Engineer: How does a binder cover an oily helical surface while also satisfying the charged and polar groups around it? That is the problem at this site on the exodeoxyribonuclease 7 small subunit from Rickettsia africae.

The target sequence is: MTNTKTLEANISFEEALKELEEIVKKIDKGQESLETAVNSFERGILLKNHCEKKLKEARLKIEKITKLADSTVVLEEMEV

The starting minibinder, of 74 residues, is: NILTRKERRALLIEFMSINDELFKNGYGDDEAARELAKQIILAMRKYTDKEELLEAVKKAIEEVVEEYRKRINQ

In silico complex, binder last:
Amino acid sequence: MTNTKTLEANISFEEALKELEEIVKKIDKGQESLETAVNSFERGILLKNHCEKKLKEARLKIEKITKLADSTVVLEEMEV
Amino acid sequence: NILTRKERRALLIEFMSINDELFKNGYGDDEAARELAKQIILAMRKYTDKEELLEAVKKAIEEVVEEYRKRINQ
Repeated sequence: MTNTKTLEANISFEEALKELEEIVKKIDKGQESLETAVNSFERGILLKNHCEKKLKEARLKIEKITKLADSTVVLEEMEV
Repeated sequence: NILTRKERRALLIEFMSINDELFKNGYGDDEAARELAKQIILAMRKYTDKEELLEAVKKAIEEVVEEYRKRINQ
């Protein structure tokens, strides 16, 4: 289909996450050729980065809304 | 410890992240990153035990980074 090393800039978080999950399942099955699995692995990196970018954007938006609504900063301890 | 499918998939995503970080921090190039991806996939196919898998991936990282350094220091 399209080049596995490129990612459409407009893909949604849900679309990217769904494709990443599919890639991970296929690699875990181990039935693909090594070349196909490596191509999928490389695309998985792009999808993972996209999902992380979308999550970061959403987190910043939520923090902005929380500050506006009550002038109180509510900081949740980060899970590590 | 025998990894569940869920754990294996979570580790695979972590290995993707490690591979990407190595590339971004200058410990490899496209060729090295692709070779590491091959070694991670081969390790995933070979090992079901968590400690064995992690050790295999750690050794693969060391080998790929060392080979990269030899290539660029010529």

Analyst: Every structure and effect on binding here is computed, not measured. The binder's first helix lies across target Val24, Asp28, Phe41 and Ile45, while its second meets target Leu34, Val38, Phe41 and Glu42. Each variant mutates the best binder so far, the baseline, and is compared with it.

Engineer: Does histidine in place of Asn19, with leucine in place of Gly28, enhance binding?

Analyst: Yes, predicted binding improves slightly, and both mutations enter the baseline. His19, on the first helix, keeps asparagine's contact with target Phe41 and adds Ile45, so its ring may cover more nonpolar surface. Binder position 28, in a loop, has no stable contact either way, though its contribution cannot be separated.

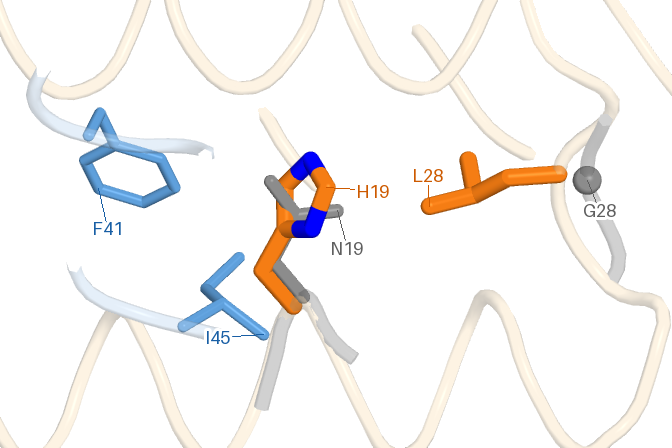
Histidine in place of Asn19 and leucine in place of Gly28, with target Phe41 and Ile45; old side chains are gray, new ones orange and target residues blue. Only one of the repeated predictions is pictured each time, with dashes for its possible hydrogen bonds; the discussion ignores those that don't recur across predictions.

Engineer: Does lysine in place of Arg8, with glutamate in place of Ala10, weaken or strengthen the grip?

Analyst: It greatly weakens the predicted grip. Arg8 forms a salt bridge with target Asp28, which lysine only grazes, and binder Arg5 and Arg9 lose their bridges to it too. Arginine's longer, forked side chain may suit that carboxylate better. Glu10 makes no stable contact but adds negative charge nearby.

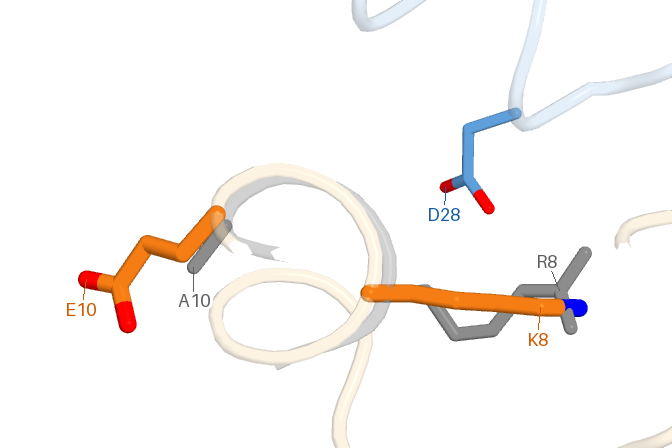
Lysine in place of Arg8 and glutamate in place of Ala10, with target Asp28.

Engineer: Would tryptophan in place of Arg5, with lysine in place of Met44, make a stronger or weaker candidate?

Analyst: Much weaker, by prediction. Trp5 rests against target Asp28 but cannot pair with its charge, and binder Arg8 also loses its bridge. Lys44 reaches Asp28 from the second helix, where methionine has no stable contact, but this new salt bridge apparently cannot compensate.

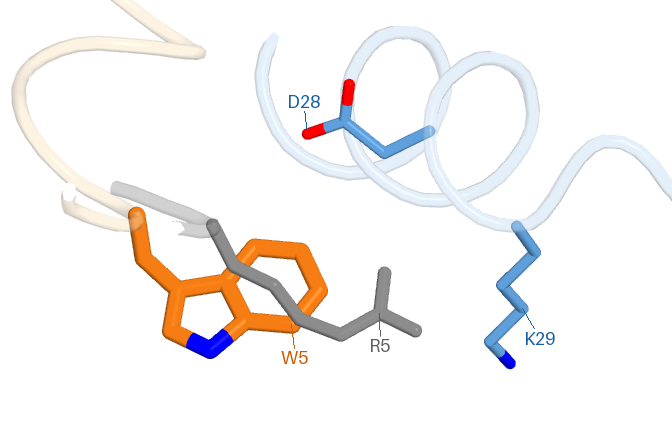
Tryptophan in place of Arg5, with target Asp28 and Lys29.

Engineer: Does asparagine in place of Lys24 enhance binding?

Analyst: No, predicted binding is essentially unaltered, so the baseline stays. This first-helix lysine only brushes target Asn49, and asparagine makes no lasting contact, so there seems little to lose.

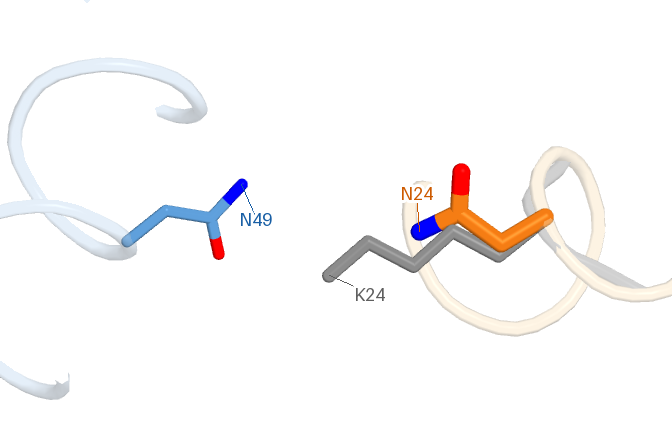
Asparagine in place of Lys24, with target Asn49.

Engineer: Take phenylalanine in place of His19, with asparagine in place of both Ile41 and Arg45. Is the grip weakened or strengthened?

Analyst: Greatly weakened in the prediction, with no reliable bound arrangement. In the baseline, Ile41 nestles among target Leu34, Ala37, Val38 and Phe41, while binder Arg45 hydrogen-bonds to the backbone of target Glu32. A polar amide in that oily patch is a plausible culprit, but no mutation is isolated.

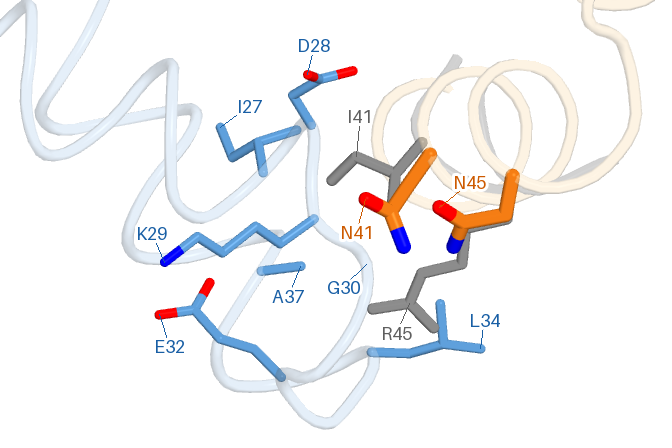
Asparagine in place of Ile41 and Arg45, with target residues including Glu32, Leu34 and Ala37.

Engineer: Would asparagine in place of Arg5, Arg8 and Met44 give a stronger or weaker candidate?

Analyst: Weaker, as modelled. Two salt bridges to target Asp28 give way to a hydrogen bond from Asn8 and a faint touch from Asn5. Asn44 only skims target Ile27 and Asp28. Short, neutral amides seem a poor substitute for charge pairing.

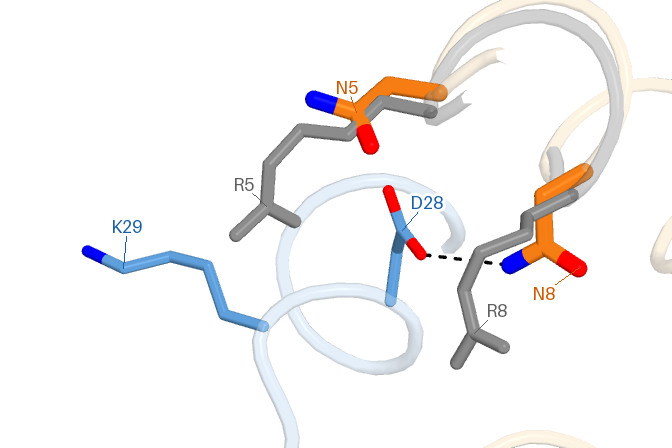
Asparagine in place of Arg5 and Arg8, with target Asp28 and Lys29.

Engineer: Does isoleucine in place of Met16, with phenylalanine in place of Ile41, enhance binding?

Analyst: No, predicted binding falls sharply, and the binder's placement becomes uncertain. Flexible Met16 lies over target Phe41, Gly44 and Ile45 in the baseline. Both replacements are hydrophobic, so shape may be the trouble: branching at binder position 16, a bulky ring at 41, or both.

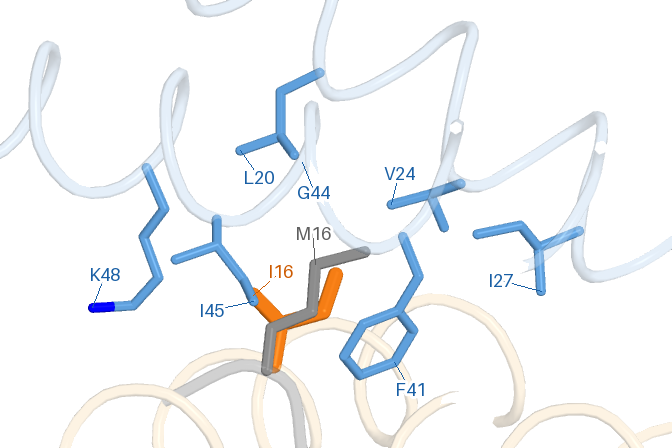
Isoleucine in place of Met16, with target residues including Phe41, Gly44 and Ile45.

Engineer: Does tryptophan in place of Ala37 weaken or strengthen the grip?

Analyst: It weakens the computed grip severely. The small alanine on the second helix sits against target Phe41. With tryptophan no dependable complex emerges, which suggests there is no room for its double ring.

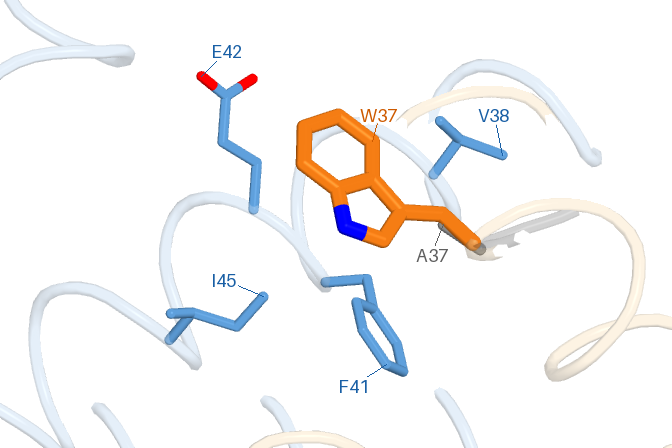
Tryptophan in place of Ala37, with target Val38, Phe41, Glu42 and Ile45.

Engineer: Would phenylalanine in place of both Leu12 and Ile40 make a stronger or weaker candidate?

Analyst: Far weaker, the prediction says. Phe12 still meets target Val24, Ile27 and Phe41, and Phe40 still meets target Phe41. Salt bridges from binder Arg9 to target Asp28 and binder Arg34 to target Glu35 disappear. The larger rings may disturb the seating, but the contacts do not fully explain the drop.

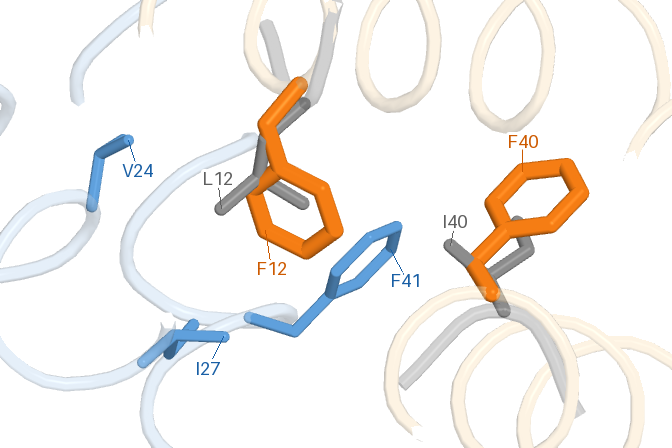
Phenylalanine in place of Leu12 and Ile40, with target Val24, Ile27 and Phe41.

Engineer: Does isoleucine in place of Ala37, with histidine in place of Lys38, enhance binding?

Analyst: No, modelled binding is about the same, and neither is kept. Ile37 touches target Val38 and Glu42 as well as Phe41, so moderate bulk seems tolerable there. His38 keeps lysine's contacts with target Leu34 and Val38. Binder Arg5 loses its salt bridge, perhaps offsetting the added packing.

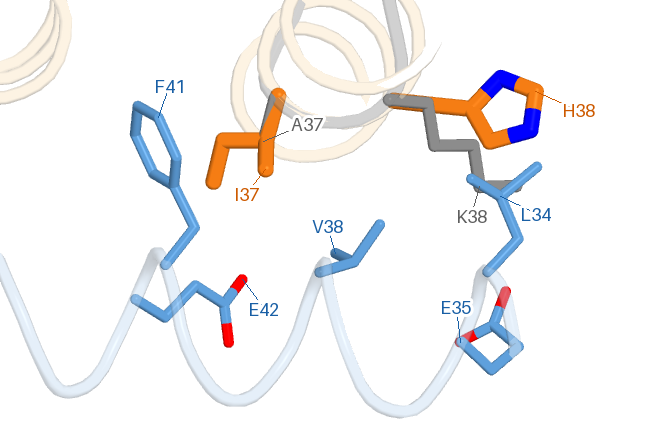
Isoleucine in place of Ala37 and histidine in place of Lys38, with target residues including Leu34, Val38 and Phe41.

Engineer: Does alanine in place of Lys38 weaken or strengthen the grip?

Analyst: It slightly strengthens the predicted grip and joins the baseline. Alanine keeps target Leu34 but gives up Val38, and binder Arg34 loses its bridge to target Glu35. Those losses do not explain a gain; alanine's preference for helices might.

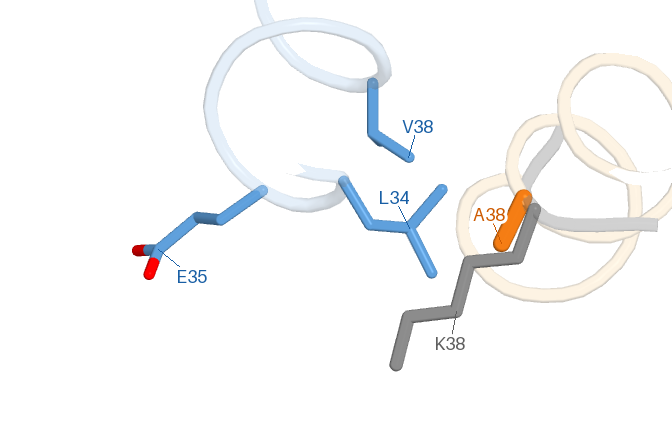
Alanine in place of Lys38, with target Leu34, Glu35 and Val38.

Engineer: Would lysine in place of Arg8, histidine in place of Met16 and serine in place of Asp20 give a stronger or weaker candidate?

Analyst: Much weaker by prediction, with no trustworthy placement. Three first-helix contacts are at stake: Arg8's salt bridge, Met16's nonpolar packing, and Asp20's hydrogen bond to target Asn49. Shorter reach or added polarity could spoil them, but the blame cannot be divided.

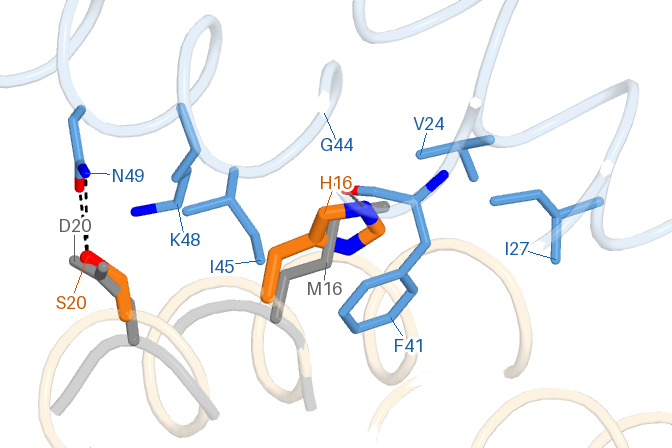
Histidine in place of Met16 and serine in place of Asp20, with target residues including Phe41, Ile45 and Asn49.

Engineer: Do lysine in place of Arg9, leucine in place of Arg45 and isoleucine in place of Tyr47 enhance binding?

Analyst: No, expected binding hardly moves, and the baseline stands. Lys9 retains target Val24 and Lys25 but drops the Asp28 bridge. Leu45 retains target Gly30 but loses the hydrogen bond to Glu32. Binder loop position 47 has no stable contact. The lost bonds may be dispensable, or balanced by new packing elsewhere.

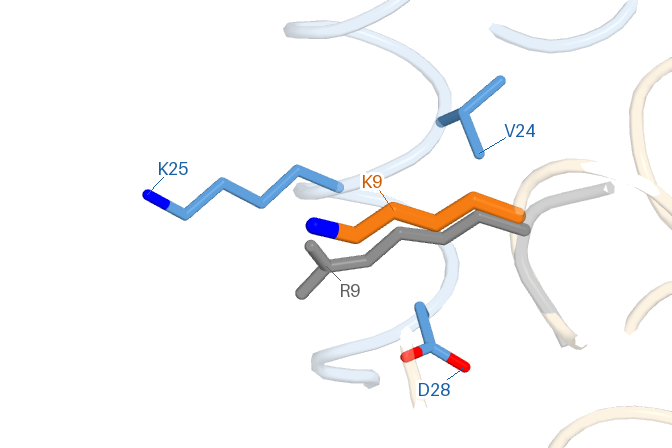
Lysine in place of Arg9, with target Val24, Lys25 and Asp28.

Engineer: Do serine in place of Asn1, tyrosine in place of Phe23 and serine in place of Ala32 weaken or strengthen the grip?

Analyst: Neither; the computed grip is essentially unchanged, and none is kept. That fits positions with no lasting target contact before or after.

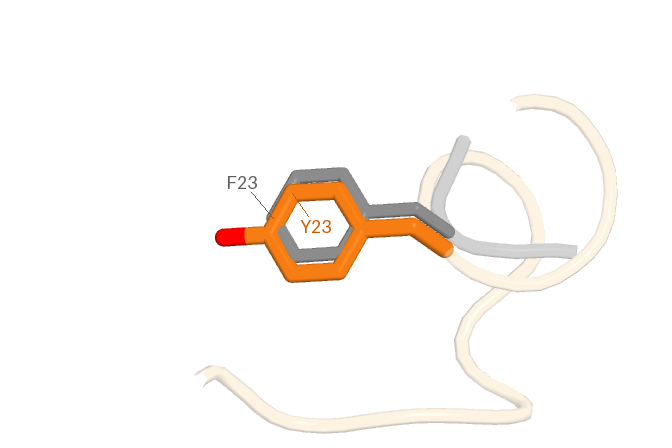
Tyrosine in place of Phe23, with no target residue close enough to draw.

Engineer: Would leucine in place of Glu31, with arginine in place of Gln39, make a stronger or weaker candidate?

Analyst: Neither; it is predicted to be about equivalent, so the baseline holds. Neither second-helix position engages the target steadily, with the old side chains or the new.

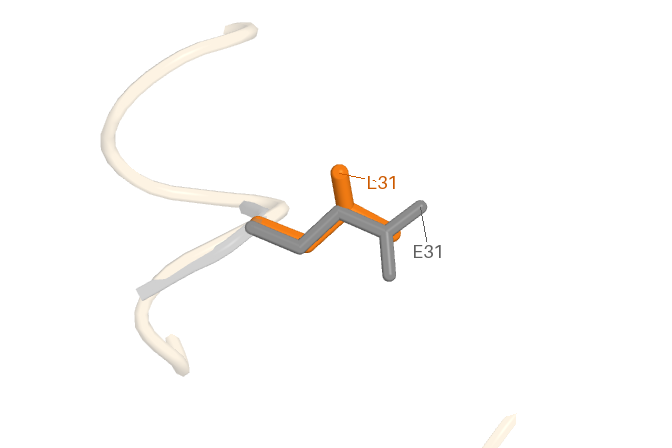
Leucine in place of Glu31, with no target residue near enough to show.

Engineer: Do lysine in place of Tyr27, arginine in place of Gln39 and phenylalanine in place of Tyr68 enhance binding?

Analyst: Yes, predicted binding improves, and all three enter the baseline. They sit in a loop, the second helix and the third helix, respectively. None holds the target before or after, so contacts leave the gain unexplained. Arg39 also appears in the previous, neutral variant, and no single mutation can be credited.

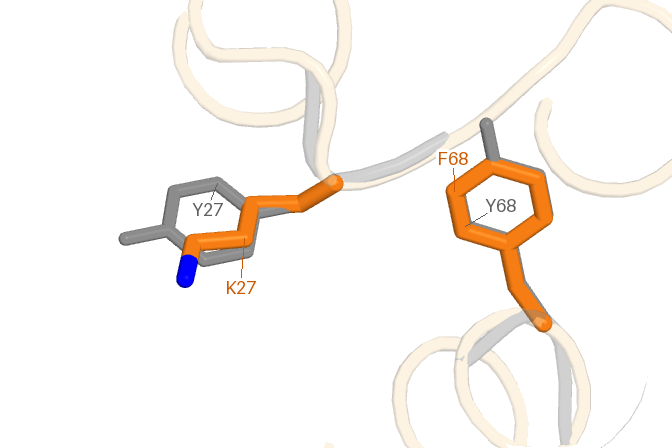
Lysine in place of Tyr27 and phenylalanine in place of Tyr68, with no target residue close enough to draw.

Engineer: Do tyrosine in place of Ile13, valine in place of Asp20 and methionine in place of Ile41 weaken or strengthen the grip?

Analyst: They weaken the modelled grip. Tyr13 adds target Leu20 to its Val24 contact, but Val20 cannot hydrogen-bond to target Asn49, and Met41 trades target Leu34 for Ile27. Binder Ala38 also loses target Leu34. These losses may outweigh the new packing.

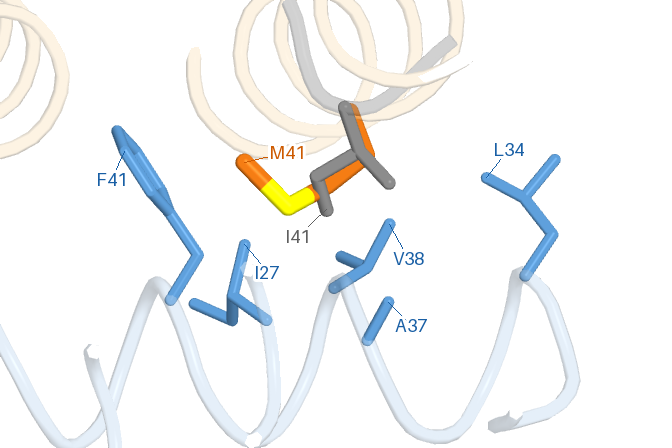
Methionine in place of Ile41, with target Ile27, Leu34, Ala37, Val38 and Phe41.

Engineer: Which design is best overall?

Analyst: The one carrying His19, Lys27, Leu28, Ala38, Arg39 and Phe68. It is predicted to bind far better than the start, with a confidently modelled interface.

Its sequence is: NILTRKERRALLIEFMSIHDELFKNGKLDDEAARELAARIILAMRKYTDKEELLEAVKKAIEEVVEEFRKRINQ

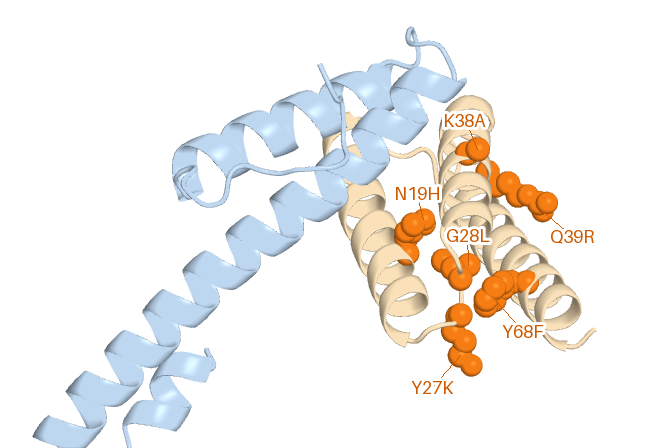
The final complex, with the target pale blue, the binder pale orange and side chains that differ from the start as orange spheres.

Engineer: What does this target want from a binder?

Analyst: The predictions favor a snug, mostly aliphatic surface around target Phe41, built from binder Leu12, Met16, Ala37, Ile40 and Ile41, with His19 alongside and a small alanine at 38. They also favor arginines around target Asp28. Every variant that gives up binder Arg8's bridge fares worse, though never through a lone mutation, while the Arg5 or Arg9 bridge can sometimes be spared. At the rim, the favored design pairs binder Asp20 with target Asn49, and binder Arg34 with target Asn39 and Glu42.

The predictions argue against tryptophan at binder position 37. From combined mutations, they also caution against aromatic rings at 12, 40 or 41, polar or reshaped side chains at 16 and 41, and stripping several salt bridges from target Asp28 at once.